# Side-chain recognition between a nanobody and a cyclic nucleotide-binding protein

The target was a cyclic nucleotide-binding domain-containing protein from Euteleostomi, possibly a single domain of it.

Target sequence: MMRTGLIKHAEYMEFLKSVPTFQGLPEEILSKLADVLEETHYEDGEYIIRQGARGDTFFIISKGKVNVTREDSPSEDPVYLRALGKGDWFGEKALQGEDIRTANVIAAEAVTCLVIDRDSFKHLIGGLEDVSSKGYEDAGAKAK

Starting nanobody, numbered sequentially along the chain: EVQLVESGGGLVQAGGSLRLSCVASGIDISNSIIAWYRQPPGNERDWVATIYRSEINYADSVKGRFTVSRDNAKNTLYLQMNSLEPEDTATYYCWDFFGMIWGQGTLVTVSS

Computed backbone of the complex, before any changes:
Amino acid sequence: MMRTGLIKHAEYMEFLKSVPTFQGLPEEILSKLADVLEETHYEDGEYIIRQGARGDTFFIISKGKVNVTREDSPSEDPVYLRALGKGDWFGEKALQGEDIRTANVIAAEAVTCLVIDRDSFKHLIGGLEDVSSKGYEDAGAKAK
Amino acid sequence: EVQLVESGGGLVQAGGSLRLSCVASGIDISNSIIAWYRQPPGNERDWVATIYRSEINYADSVKGRFTVSRDNAKNTLYLQMNSLEPEDTATYYCWDFFGMIWGQGTLVTVSS
């Protein structure tokens, strides 16, 4: 996996701004996220998340489509839940503290994801600590 | 575990006002990036407003009509909606970026 410095950062910034869920994020936050995201690639049919496995990563689809399925038992066929495509994300329960994957996510074609793990995500938000911030006076009361 | 619970939605006449609440648990909203989104019937979720520390940003479509505020002691985010228009009809959601979690939503219907 090869990293390209400032060019990839600018590409990731542009992509992240196009993700509906991230539209409201401050530019500073988007920039920090773009710095820590890692690009991963999957072939058609490849499991990205396996139900029951431990995982601490969150995925944003930058190219391709995936299918989400769930197995009620090991001997039964998986049940289709939904499809996700470019600009969708999954695996967010890992960021919420859940270590065990609750569904399968399977590439439905060649897929590229931008990936961040829980510790990197926590350091991203923890590194934003404002050592001088006071909570109750600053919120919402200021003129725009 | 992070949870967000929205309330305050309802039916209101055009030109009217409503105040929505989002009560958070499992996080300290004074240090989180919390946003309001809305989903009009049959459409995608649209960003409405974000608060992070002392910075508040609004979508152009709601500037001057909607105001975000926060009560840190109650760990609650508010959305004051004034001069409501039928186009503001939507289910309104809280979004917490750090938890990557949505609330369950509260429906606002603005009749003409």

All structures and binding outcomes below were predicted by computation, not measured.

## 1. S30→D and G99→L

Carrying S30→D and G99→L, the binder was predicted to match the reference, meaning the best design so far, here the starting nanobody. Position 30 in CDR1 made no steady target contact with either side chain. Position 99 in CDR3 hydrogen-bonded to target Q96 through its backbone, which leucine could do as well as glycine. The pose shifted and binder M100 reached target E92, without net benefit, so neither substitution was kept.

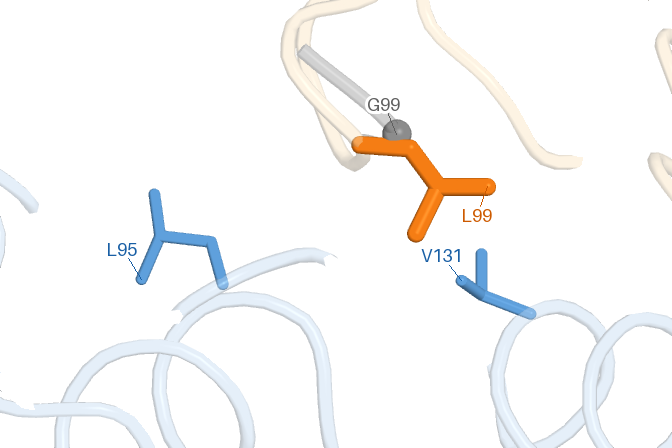
G99→L near target L95 and V131, with the old binder laid onto the new pose, the old residue gray, the new side chain orange and target residues blue. Dashes in these pictures mark polar contacts in a single prediction; only those that persist from model to model count as bonds in the text.

## 2. Y52→G and Y58→L

Against the reference, Y52→G and Y58→L were predicted to leave a far poorer binder. The ring of Y52 in CDR2 had rested on target P26, I29 and L128, whereas binder Y58 had no steady contact. The mutant had no reliable pose and was discarded. Stripping the ring from that nonpolar patch was the likelier cause, although Y58 might have supported the nanobody's own structure.

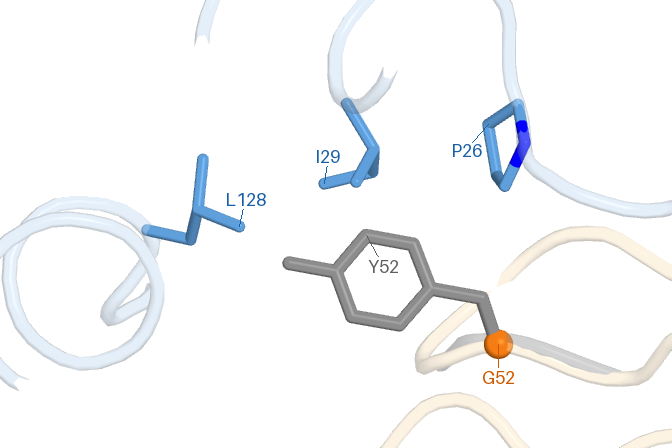
Y52→G beside target P26, I29 and L128, with the mutant laid onto the reference pose.

## 3. Y52→W and I56→K

In comparison to the reference, the binder carrying Y52→W and I56→K showed essentially no change in predicted affinity. Tryptophan covered the same target residues as tyrosine, P26, I29 and L128, suggesting room for a larger aromatic ring. Position 56 in CDR2 formed no lasting contact before or after, and framework W102 lost touch with target T21. The reference stood.

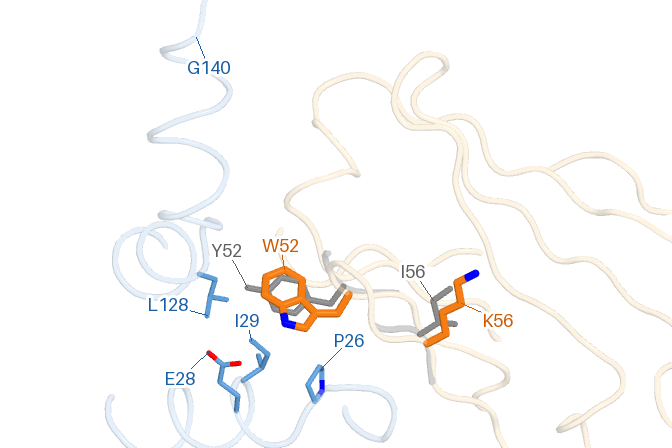
Y52→W and I56→K, with target P26, E28, I29, L128 and G140.

## 4. R53→W and W95→Q

Carrying R53→W and W95→Q, the binder was predicted to interact far more weakly than the reference. R53 in CDR2 had hydrogen-bonded to the backbone of target L128, and W95 in CDR3 had lain against target T21 and W89. Tryptophan lacks arginine's flexible reach, and glutamine lacks a broad aromatic face, so either change could have been responsible. No dependable pose emerged, and both were dropped.

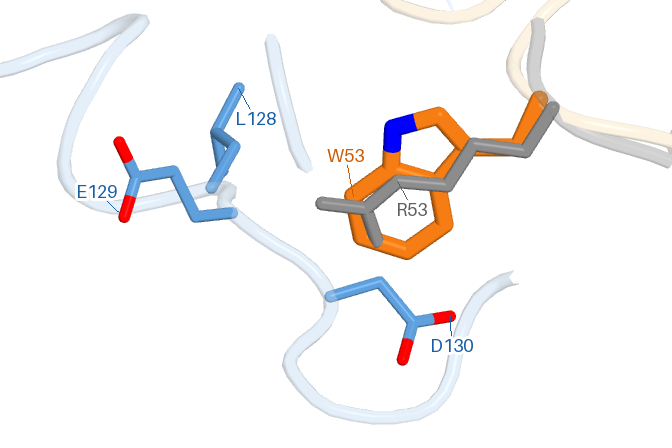
R53→W near target L128, E129 and D130, with the mutant superimposed on the reference pose.

## 5. Y52→W and G99→A

Against the reference, Y52→W and G99→A were predicted to make a better binder. W52 retained target P26, I29 and L128 and extended to E28, while A99 preserved the backbone hydrogen bond to target Q96. Since W52 had brought no gain alongside K56, alanine may have mattered, perhaps by restricting the CDR3 backbone without the bulk of the leucine tried earlier. This mutant became the reference.

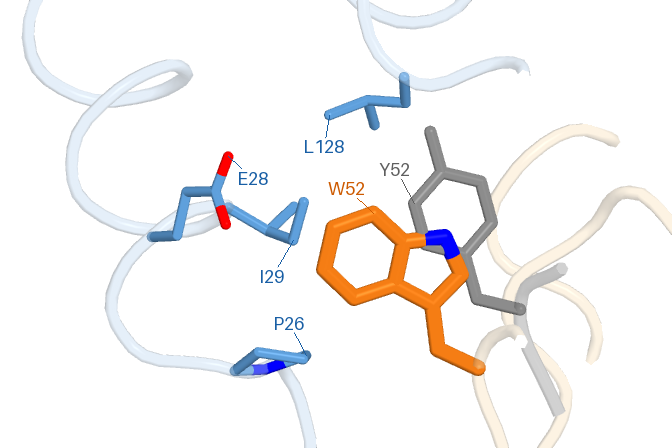
Y52→W with target P26, E28, I29 and L128.

## 6. N57→Y and F98→L

In comparison to the reference, the binder carrying N57→Y and F98→L showed a gain in predicted affinity. N57 in CDR2 had made no steady contact, but tyrosine reached target P26, and proline rings make good partners for aromatic faces. In CDR3, F98 had touched target I125 and L128, whereas leucine settled against K122 and I125.

The pose shifted as well. Among other changes, binder I33 gained target I125 and binder F97 gained F22, while binder W95 left F22 and L25 and framework Y37 lost its hydrogen bond to the P20 backbone. Neither substitution could be credited alone, and both entered the new reference.

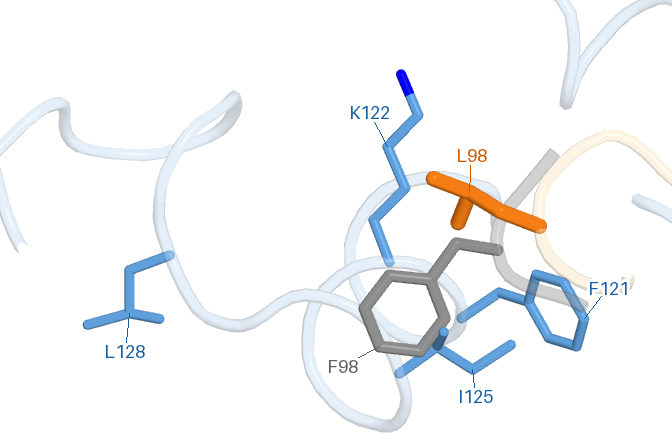
F98→L among target F121, K122, I125 and L128.

## 7. I33→V and S54→G

Carrying I33→V and S54→G, the binder was predicted to form a weaker interaction than the reference. I33 in CDR1 had spanned target L25, P26, I29 and I125. Valine, one carbon shorter, held only I29 and I125, which suggested an underfilled hydrophobic patch. Position 54 in CDR2 had no steady contact, though glycine could have loosened its loop. In the shifted pose, binder N31 gained a backbone hydrogen bond to target G127, but binder R53 approached the like charge of target K32. The mutant was set aside.

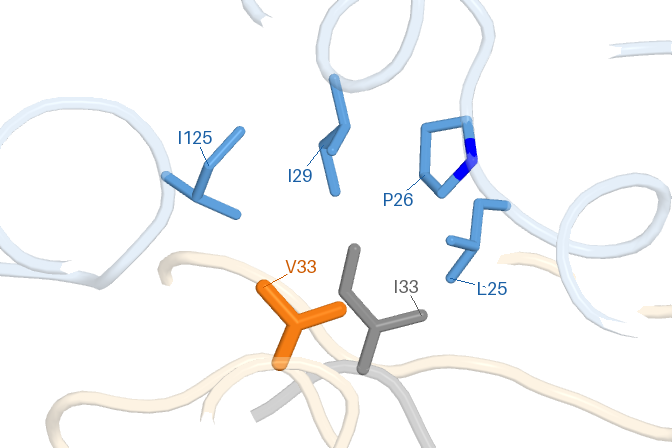
I33→V facing target L25, P26, I29 and I125.

## 8. D28→T and M100→F

Against the reference, D28→T and M100→F were predicted to leave binding about the same. Position 28 in CDR1 did not engage the target. M100 in CDR3 occupied a largely hydrophobic pocket formed by target F22, F58, W89, E92, L95 and F121, and phenylalanine touched the same residues. The pocket apparently accepted a ring as readily as a flexible chain. The reference was retained.

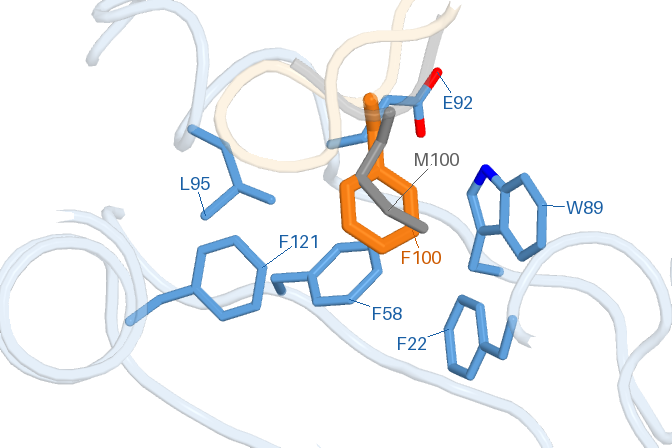
M100→F amid target F22, F58, W89, E92, L95 and F121.

## 9. D28→S and A99→G

In comparison to the reference, the binder carrying D28→S and A99→G showed a loss of predicted affinity. Position 28 again had no steady partner, and G99 still made the backbone hydrogen bond to target Q96, so contacts did not explain the loss. Greater loop flexibility with glycine was a plausible cause, consistent with mutant 5. Neither substitution was adopted.

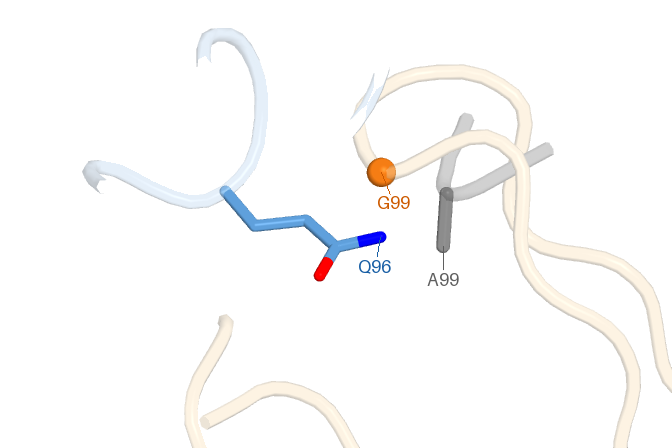
A99→G beside target Q96.

## 10. S30→T and A99→V

Carrying S30→T and A99→V, the binder was predicted to interact about as strongly as the reference. T30, like serine, found no lasting contact. V99 kept the backbone hydrogen bond to target Q96 and also pressed against that residue, but the added packing brought no evident advantage. Alanine stayed.

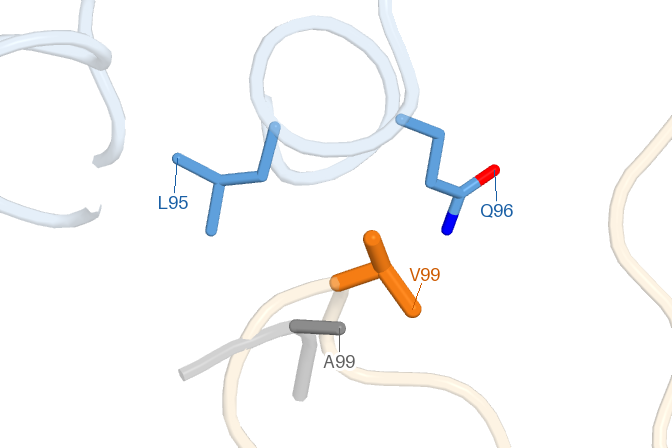
A99→V beside target L95 and Q96.

## 11. S32→N and A99→G

Against the reference, S32→N and A99→G were predicted to yield a poorer binder. Position 32 in CDR1 had no steady contact in either form, and the bond from position 99 to target Q96 persisted. Binder L98 gained target F121, while binder W102 lost T21. Glycine had now accompanied a decline with two different partner substitutions, strengthening the inference that a small side chain helped here. The mutant was rejected.

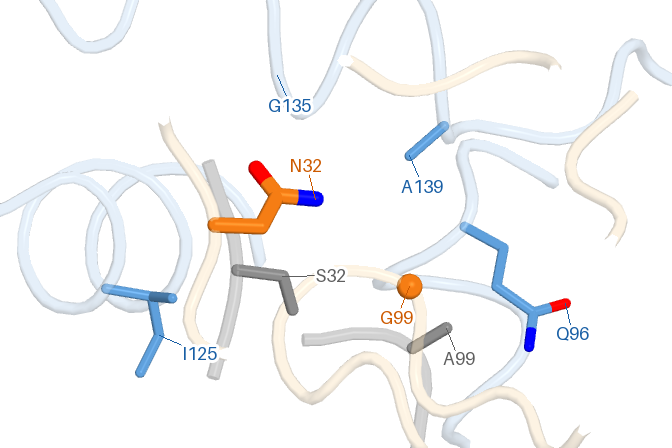
A99→G and S32→N, with target Q96, I125, G135 and A139.

## 12. S54→G and M100→I

In comparison to the reference, the binder carrying S54→G and M100→I showed lower predicted affinity. The pose moved, and I100 lost target F22 while keeping the rest of the pocket. Isoleucine branches near the backbone and probably lacked the reach of methionine or phenylalanine. However, G54, though again without steady contact, had also been present in the weaker mutant 7 and could have contributed to both losses. Neither change was kept.

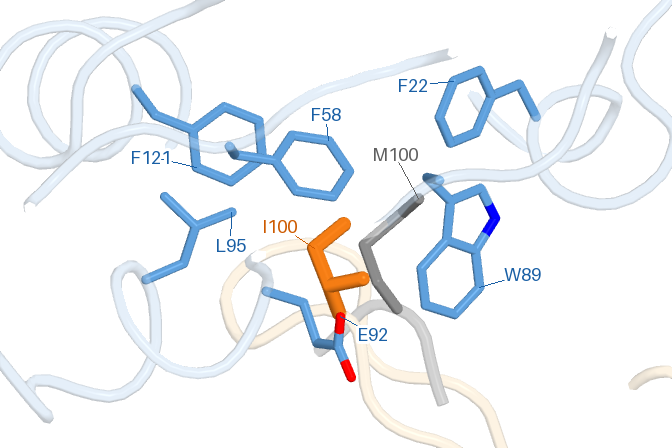
M100→I with target F22, F58, W89, E92, L95 and F121.

## 13. N31→L and Y57→W

Carrying N31→L and Y57→W, the binder was predicted to roughly equal the reference. Position 31 in CDR1 only grazed target I125 and G126, whether polar or hydrophobic. W57 lay on target P26 as tyrosine had, so the larger ring seemingly found nothing further to cover. The reference was unchanged.

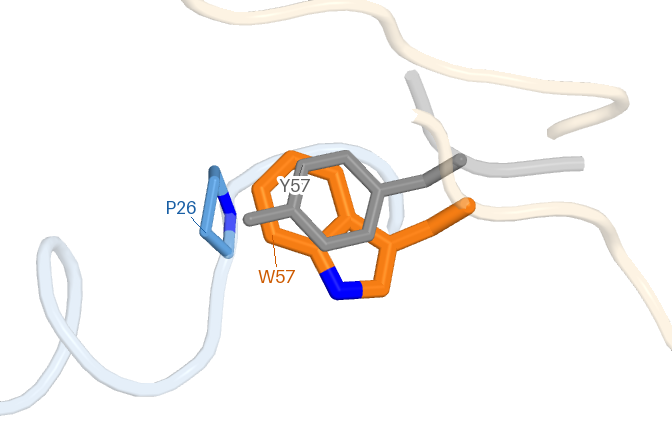
Y57→W beside target P26.

## 14. S32→T and I101→L

Against the reference, S32→T and I101→L were predicted to make little difference to binding. T32 came into faint contact with target I125, and L101 in CDR3 brushed target Q96 as isoleucine had. Such conservative changes at the rim probably buried little new surface, and they were not carried forward.

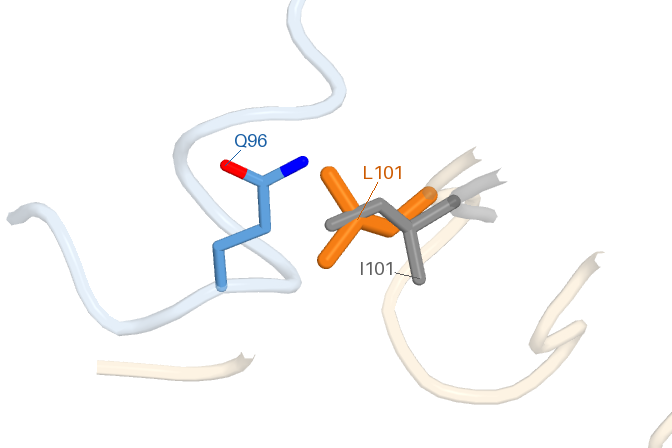
I101→L near target Q96.

## 15. T50→S and F97→L

In comparison to the reference, the binder carrying T50→S and F97→L showed a drop in predicted affinity. S50 in CDR2 preserved threonine's hydrogen bond to the backbone of target G24. F97 in CDR3 had covered target F22, G24 and L25, whereas leucine gave up G24 and touched F121 and I125. Framework W47 also gained a backbone hydrogen bond to target Q23. The new contacts did not compensate, perhaps because the flat ring fitted better, although the loss of threonine's methyl group could also have mattered. Both substitutions were discarded.

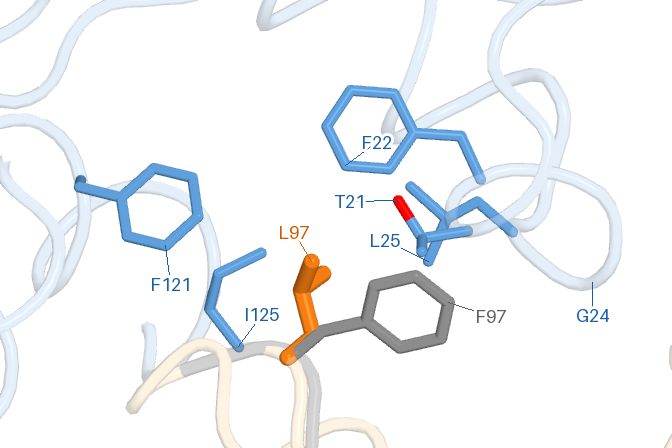
F97→L among target T21, F22, G24, L25, F121 and I125.

## The final design and the target's preferences

The best design overall was mutant 6, which carried Y52→W, N57→Y, F98→L and G99→A. It was predicted to bind far better than the starting nanobody, with moderate confidence in the modelled interface.

Final sequence: EVQLVESGGGLVQAGGSLRLSCVASGIDISNSIIAWYRQPPGNERDWVATIWRSEIYYADSVKGRFTVSRDNAKNTLYLQMNSLEPEDTATYYCWDFLAMIWGQGTLVTVSS

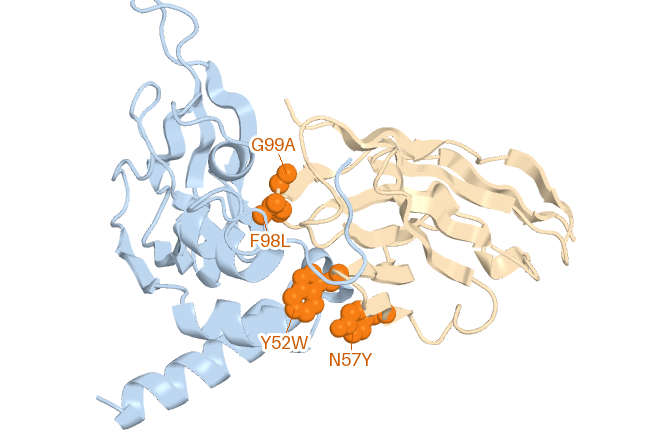
The final complex, with the target pale blue, the binder pale orange and side chains that differ from the start as orange spheres.

The predictions favored broad nonpolar packing supported by hydrogen bonds involving the backbone. In CDR3, they favored methionine or phenylalanine at 100 for the pocket around target F22, F58 and W89, flanked by aromatic W95 and F97, with L98 against target K122 and I125. Position 99, whose backbone bonded to target Q96, did best with alanine or valine.

Around target P26 and I29, the preferred binder residues were isoleucine at 33 and aromatic rings at 52 and 57. The hydroxyl groups of binder Y37 and T50 bonded to the target backbone at T21 and G24, with framework W47 and W102 packing nearby. Changes at binder positions 28, 30, 31, 32, 56 and 101 offered no evident gain.

The predictions argued against glycine at 52 or 99, and possibly at 54. Valine at 33, isoleucine at 100, S50 paired with L97, and especially W53 paired with Q95 were also disfavored, although paired substitutions left individual responsibility uncertain.